Side-chain replacements in a minibinder against an actinomycete 2Fe-2S ferredoxin-type protein

The binder covers a surface formed almost entirely by loops of the target, a 2Fe-2S ferredoxin-type domain-containing protein from Actinomycetes. This surface combines hydrophobic side chains and accessible backbone with a pair of glutamates. Structures and binding outcomes alike are computed predictions, with no experimental affinity measurements behind them.

Target sequence: MPRFRLRRPEPAPAASSEGRFEVELRRSGRTVAVPPGVTVLDAIRARGVEIESMCRSGICGSCQTRVLAGRVEHRDGFLTEEERERFMTPCVSRAPAGERIVLDL

Starting binder, 78 residues: GPNNIRILKTKVEVEKERIAVEVTFSNGEIRTMPGRKKVGVDIFLDAFADYLKDQGVSVKNVREVRAEVKRRLLEAMQ

Predicted structure:
Amino acid sequence: MPRFRLRRPEPAPAASSEGRFEVELRRSGRTVAVPPGVTVLDAIRARGVEIESMCRSGICGSCQTRVLAGRVEHRDGFLTEEERERFMTPCVSRAPAGERIVLDL
Amino acid sequence: GPNNIRILKTKVEVEKERIAVEVTFSNGEIRTMPGRKKVGVDIFLDAFADYLKDQGVSVKNVREVRAEVKRRLLEAMQ
Repeated sequence: MPRFRLRRPEPAPAASSEGRFEVELRRSGRTVAVPPGVTVLDAIRARGVEIESMCRSGICGSCQTRVLAGRVEHRDGFLTEEERERFMTPCVSRAPAGERIVLDL
Repeated sequence: GPNNIRILKTKVEVEKERIAVEVTFSNGEIRTMPGRKKVGVDIFLDAFADYLKDQGVSVKNVREVRAEVKRRLLEAMQ
């Protein structure tokens, strides 16, 4: 990249490779963007959609939500491997950058 | 504000792989926080205490309840 394109920033470092993805809320008909540094839980709540939570740290599973489609990066300490096939914890879990996941909300 | 949310009682449950604490609040709500045993009692109870503070329970009441619940969980896990 020549210097003549100095307004084009370098990609973020690998430690901040966590990226933006989308969440489709099937029942409410909303699609929510989830930027880096914002939890799925908070992004959903910012759009006025209610979701249960207690610990918000991935250990209690109170926020667990059924996943209808898409890949999830699970970061909780609650769900079993079998449960992770169909559920995720929006308080801590995410999707890969550019992914679109569909939640039963 | 003047909302004095207090904890009226707690119940602990211990199962093979999971624990739970049920709390009854002075406003009539009853909530249950589940957790995995392998997370460890202190990590679980720190999350529980944070939740209680978020509900408006005084720091003093949270400390008292956390200590009592810890004792009961450890006893039930023996």

On the target, one loop segment presents Glu52, Met54, Cys55, Ile59 and Cys60, while another presents Gly77 and Phe78, with Glu83 in a nearby helix. The starting binder meets them with its second and third strands and first helix. Each trial modifies the incumbent, meaning the best design so far, and is compared with it.

1. Binder Val23 in the second strand goes to Leu, Phe48 in the first helix to Leu, and Val69 in the second helix to Ala. None has a steady target contact. The combination is predicted to boost binding and becomes the incumbent. The new residues also lack steady contacts, so the interface offers no direct explanation; altered packing within the binder is one possibility.

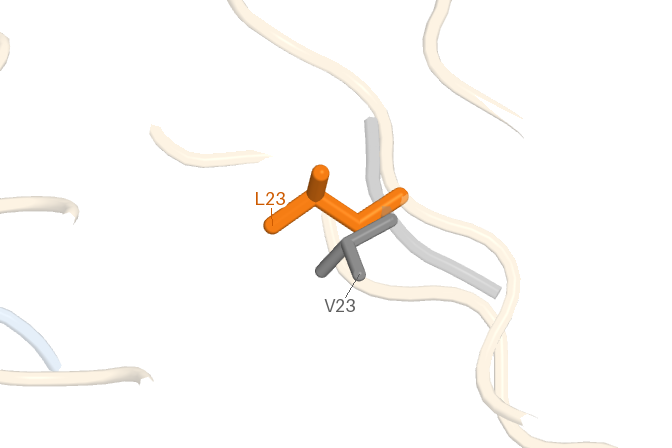
Val23 to Leu, with no target residue near enough to draw; close-ups show old side chains in gray, new ones in orange and target residues in blue. These views use one predicted model apiece and draw its polar contacts as dashes; some don't hold up in repeat predictions, and the text doesn't count them.

2. The replacements are Met33 to Asn in the third strand and Val39 to Ala in a loop. Met33 lies against target Met54, Cys55 and Cys60, while Val39 grazes target Ile59 and Gly77. Predicted binding diminishes sharply, and the pair is discarded. No reliable pose emerges. A short, polar asparagine is probably a poor substitute for methionine on this sulfur-rich patch, although Ala39 may contribute.

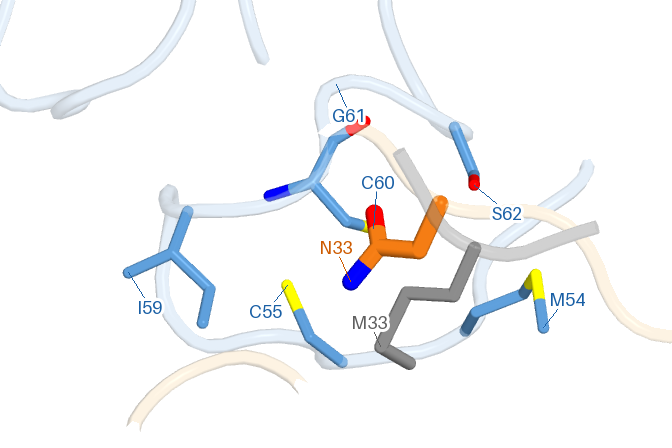
Met33 to Asn, overlaid on the incumbent's pose, near target Met54, Cys55 and Cys60.

3. Arg31 to Leu and Arg36 to His, in the third strand, accompany Phe44 to Leu in the first helix. Arg31 rests on target Met54 and Phe44 on target Ile59; Arg36 lies against target Phe78 and hydrogen-bonds to its backbone. The set is predicted to diminish binding greatly and is dropped. The variant cannot be placed with confidence. Histidine may lack the reach for the backbone bond, but all three positions change together.

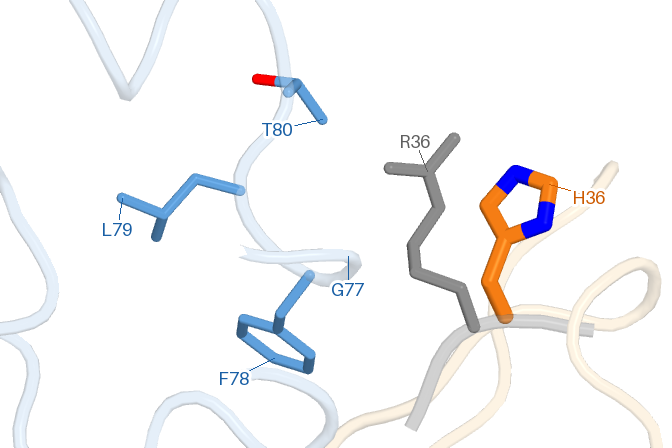
Arg36 to His, overlaid on the incumbent's pose, near target Gly77, Phe78 and Leu79.

4. Binder Arg31 goes to Ala, Arg36 to Met and Val39 to Gly. The arginines contact target Met54 and Phe78, respectively, and the valine skims target Ile59 and Gly77. A large drop in predicted binding leaves the incumbent in place. The binding geometry is uncertain. Methionine retains much of arginine's length but cannot donate a side-chain hydrogen bond, and the other two replacements remove packing surface.

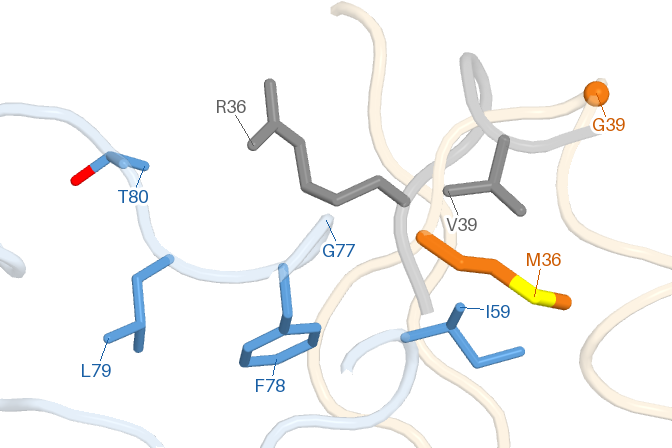
Arg36 to Met and Val39 to Gly, overlaid on the incumbent's pose, near target Ile59, Gly77 and Phe78.

5. Arg36 to Glu is paired with Ala47 to Met. The arginine engages the backbone and side chain of target Phe78; the alanine, in the first helix, sits against target Ile59. Binding is predicted to diminish steeply, and neither is kept. No dependable pose results. Glutamate cannot donate a hydrogen bond to a backbone carbonyl, and methionine may crowd Ile59.

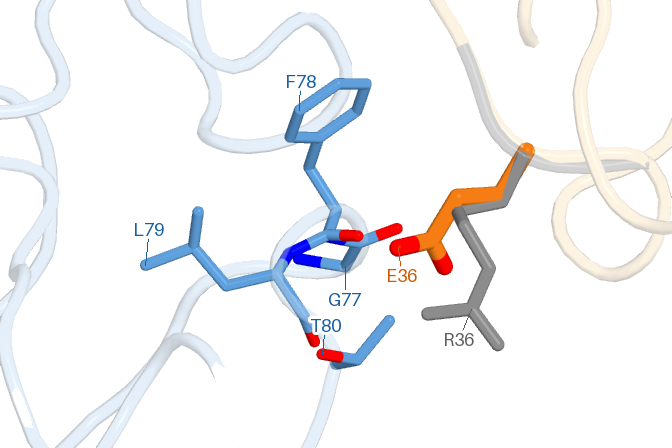
Arg36 to Glu, overlaid on the incumbent's pose, near target Phe78, Leu79 and Thr80.

6. The replacements are Arg18 to Tyr, Phe44 to Tyr and Ala47 to Val. Arg18, in the second strand, touches target Phe78 and forms a salt bridge with target Glu83; the other two meet target Ile59. The variant is predicted to diminish binding and is set aside. Tyr18 retains Phe78 but loses the salt bridge, Tyr44 only brushes Ile59, and Val47 contacts both Ile59 and target Cys55. The added contact apparently fails to offset the losses.

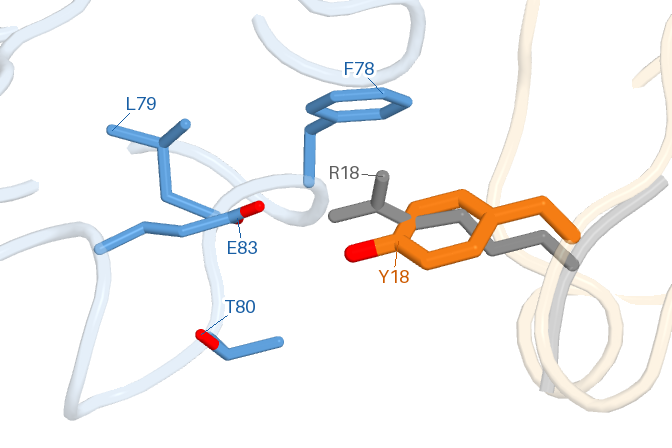
Arg18 to Tyr, near target Phe78 and Glu83.

7. In the first helix, Ile43 goes to Thr and Asp50 to Ser. Ile43 lightly touches target Ile59, and Asp50 has no steady partner on the target. Together they are predicted to boost binding, and both enter the incumbent. Thr43 keeps the glancing contact and Ser50 gains none, but binder Val39 now settles against target Gly77. A subtle adjustment of fit may be responsible; neither replacement can be credited alone.

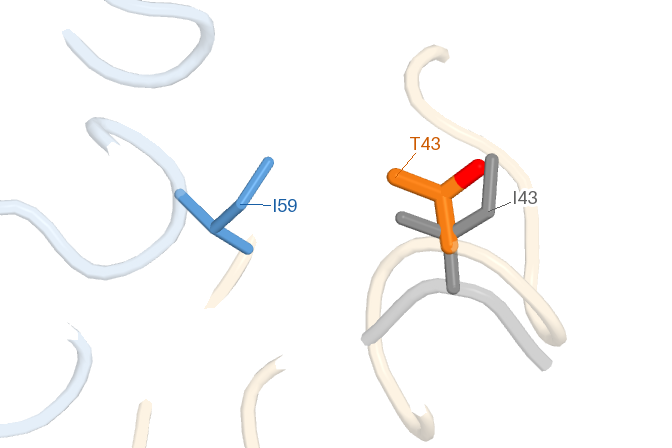
Ile43 to Thr, beside target Ile59.

8. Pro34 to Leu, in the third strand, joins Tyr51 to Leu, in the first helix. The proline contacts target Cys60 and Phe78, and the tyrosine lies on target Met54. Predicted binding is much diminished, so the incumbent stands. The model settles on no trustworthy arrangement. Leucine preserves hydrophobicity, but probably reproduces neither proline's compact rigidity nor tyrosine's flat face against methionine.

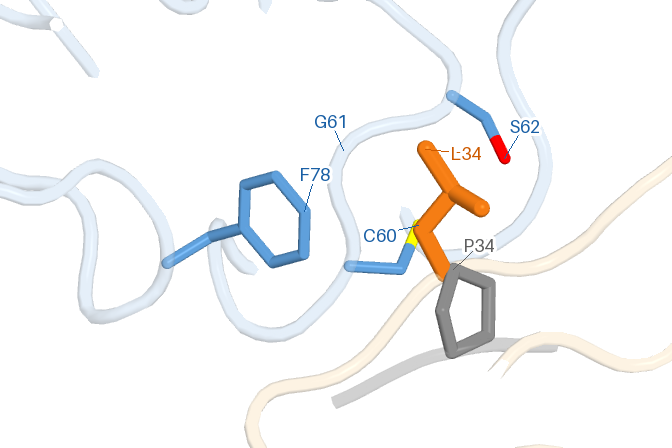
Pro34 to Leu, near target Cys60, Ser62 and Phe78.

9. Binder Arg18 goes to Lys, Arg36 to Phe and Tyr51 to Ser. Both arginines touch target Phe78, with Arg18 also pairing with target Glu83, while Tyr51 covers target Met54. These replacements are predicted to diminish binding severely and are rejected. The new contacts cannot be assigned reliably. Lysine preserves the charge, but phenylalanine cannot supply the backbone bond to Phe78 and serine offers Met54 little surface.

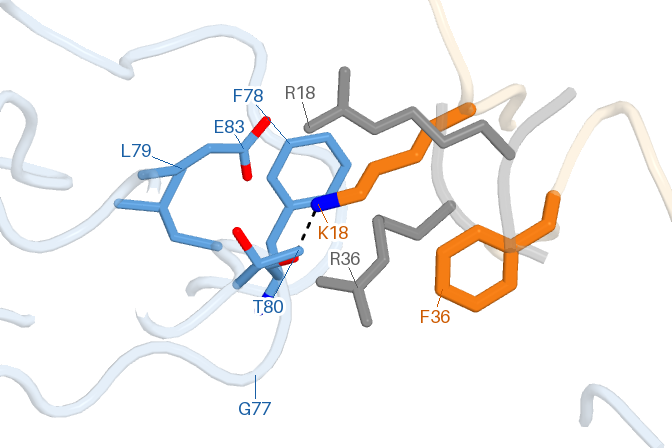
Arg36 to Phe and Arg18 to Lys, near target Phe78 and Glu83.

10. Three consecutive strand residues change: Pro34 to Tyr, Gly35 to Thr and Arg36 to Val. Pro34 meets target Cys60 and Phe78, Gly35 skims target Ile59 and Phe78, and Arg36 bonds to the Phe78 backbone. Modelled binding diminishes greatly, and the set is abandoned. Tyr34 and Val36 still touch Phe78, and Thr35 gains a hydrogen bond to the Ile59 backbone, but the bond to Phe78 disappears. Binder residues 33 and 34 also lose Cys60, Val39 loses target Gly77, and Ala47 loses Ile59, suggesting that the rebuilt strand seats poorly.

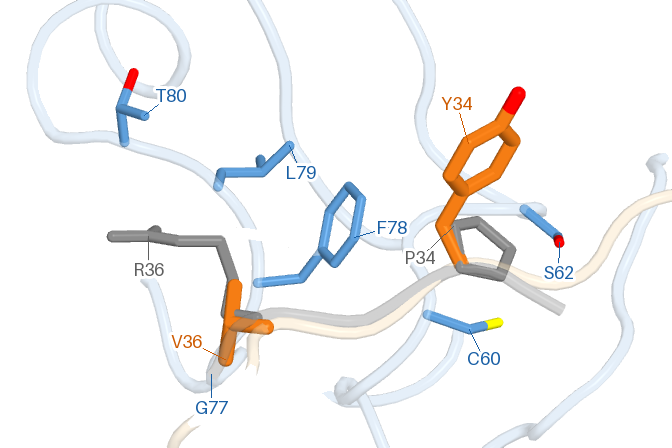
Arg36 to Val and Pro34 to Tyr, near target Cys60 and Phe78.

11. Arg31 to Phe, Gly35 to Ala and Arg36 to Val all fall in the third strand. The original residues respectively contact target Met54, graze target Ile59 and Phe78, and bond to the Phe78 backbone. The prediction is for greatly diminished binding, and none is retained. No credible pose is obtained. Valine again removes the hydrogen-bond donor, and even alanine may be too large at position 35.

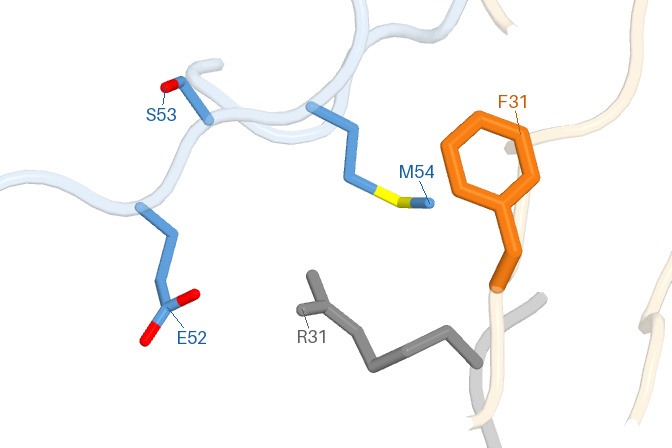
Arg31 to Phe, overlaid on the incumbent's pose, near target Glu52, Ser53 and Met54.

12. Binder Met33 goes to Trp and Pro34 to Ile. Between them, these neighbors cover target Met54, Cys55, Cys60 and Phe78. The pair is predicted to diminish binding drastically and is not carried forward. The variant's placement is unresolved. Both new residues are hydrophobic and bulkier, so the likely problem is shape: a rigid indole cannot conform to the loop as methionine can.

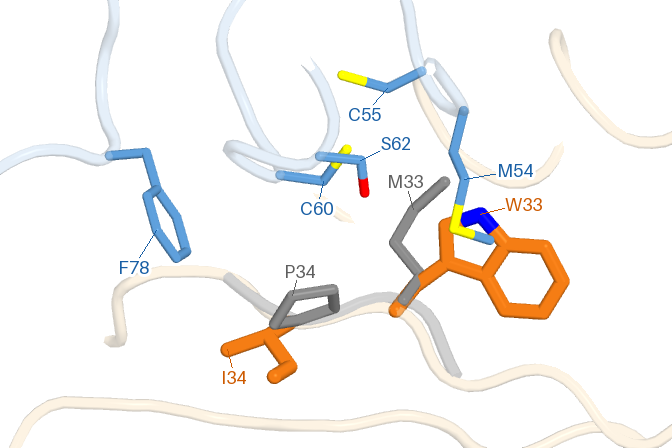
Pro34 to Ile and Met33 to Trp, overlaid on the incumbent's pose, near target Met54, Cys55, Cys60 and Phe78.

13. Arg36 to Tyr is combined with Ala47 to Leu, at the positions facing target Phe78 and Ile59, respectively. Predicted binding falls far below that of the incumbent, which is retained. There is no dependable model of the contacts. Tyrosine can donate a hydrogen bond, but its stiff ring may misplace the donor, while leucine may overfill the space beside Ile59.

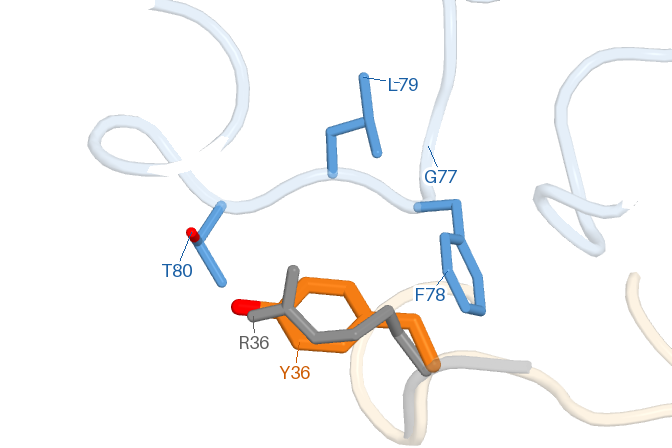
Arg36 to Tyr, overlaid on the incumbent's pose, near target Gly77 and Phe78.

14. Binder Ile19 in the second strand goes to Met, Lys53 in the first helix to Arg, and Met77 in the second helix to Leu. None contacts the target steadily. A boost in binding is predicted, making this variant the incumbent. These conservative replacements add no steady contacts, so the interface does not explain the gain.

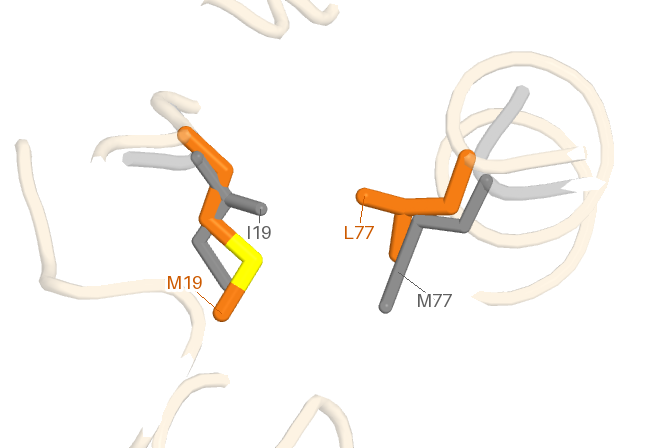
Ile19 to Met and Met77 to Leu, with no target residue near enough to draw.

15. The replacements are Val39 to Ile, Phe44 to Asp and Tyr51 to Leu. In this incumbent, Val39 grazes target Ile59 and Gly77, Phe44 grazes Ile59, and Tyr51 rests on target Met54. They are predicted to diminish binding heavily and are discarded. No pose is well supported. Aspartate brings a charge near hydrophobic Ile59, and leucine again removes the ring beside Met54; either could be costly.

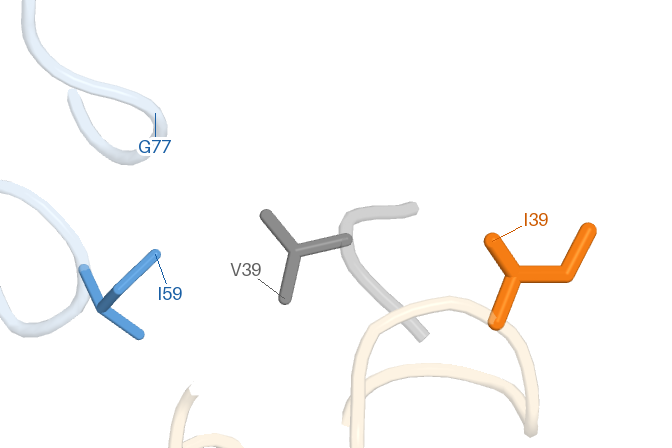
Val39 to Ile, overlaid on the incumbent's pose, near target Ile59 and Gly77.

16. Binder Arg31 and Ala47 both go to Ile. Here Arg31 forms a salt bridge with target Glu52 and touches target Met54, while Ala47 meets target Ile59. Computed binding diminishes sharply, leaving the incumbent unchanged. Ile31 loses the salt bridge and only skims Met54. Ile47 contacts Ile59 and target Cys55, but binder Met33 loses Cys55, as though displaced. New contacts from binder Arg18 to the target Phe78 backbone and from binder Val39 to Ile59 apparently do not compensate.

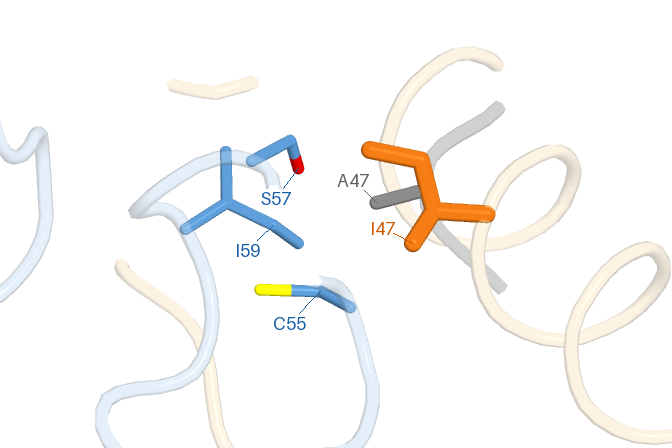
Ala47 to Ile, near target Cys55, Ser57 and Ile59.

17. Arg18 to Tyr accompanies Gly35 to Trp. The arginine engages target Phe78 and Glu83, and the glycine lightly touches target Ile59 and Phe78. Binding is predicted to diminish greatly, and the pair is dropped. The binder shifts, leaving neither new residue in steady contact; binder Arg36 now pairs with Glu83, and binder Lys38 meets target Gly77 and Phe78. Because Tyr18 retains Phe78 in trial 6, the bulky tryptophan is the likelier cause of the shift.

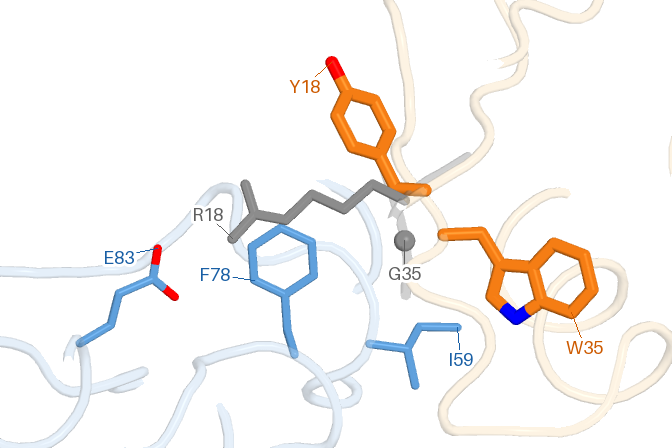
Arg18 to Tyr and Gly35 to Trp, near target Ile59, Phe78 and Glu83.

The best design is that of trial 14, which also carries the replacements from trials 1 and 7. It has a confidently modelled interface and is predicted to bind far better than the starting design.

Final binder: GPNNIRILKTKVEVEKERMAVELTFSNGEIRTMPGRKKVGVDTFLDALASYLRDQGVSVKNVREVRAEAKRRLLEALQ

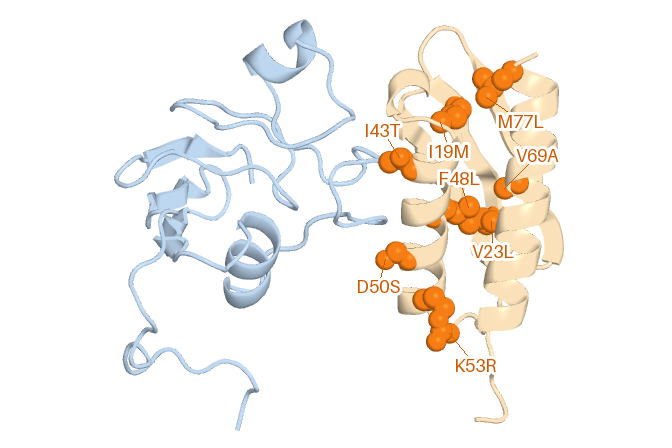
The whole final complex, with the target in pale blue, the binder in pale orange and side chains that differ from the start as orange spheres.

The predictions favor preserving the central contacts and making modest changes outside them, although every trial combines replacements and no single effect is isolated. Around target Phe78, they favor binder Arg36, a long donor that reaches the backbone, and Arg18, which also pairs with target Glu83. Around target Met54, they favor the aromatic ring of binder Tyr51 and the long chain of Arg31, whose salt bridge to target Glu52 appears in some models. Flexible binder Met33 spans target Met54, Cys55 and Cys60, and compact Pro34 bridges Cys60 and Phe78. Opposite target Ile59, the preference is for little bulk, with Gly35 and Ala47 on the binder.

The models argue against replacing the three arginines, enlarging positions 34, 35 or 47, making position 33 polar or bulky, removing the ring at 51, or placing a negative charge at 44. Extra hydrophobic surface does not appear to make up for a lost polar contact or a disturbed fit.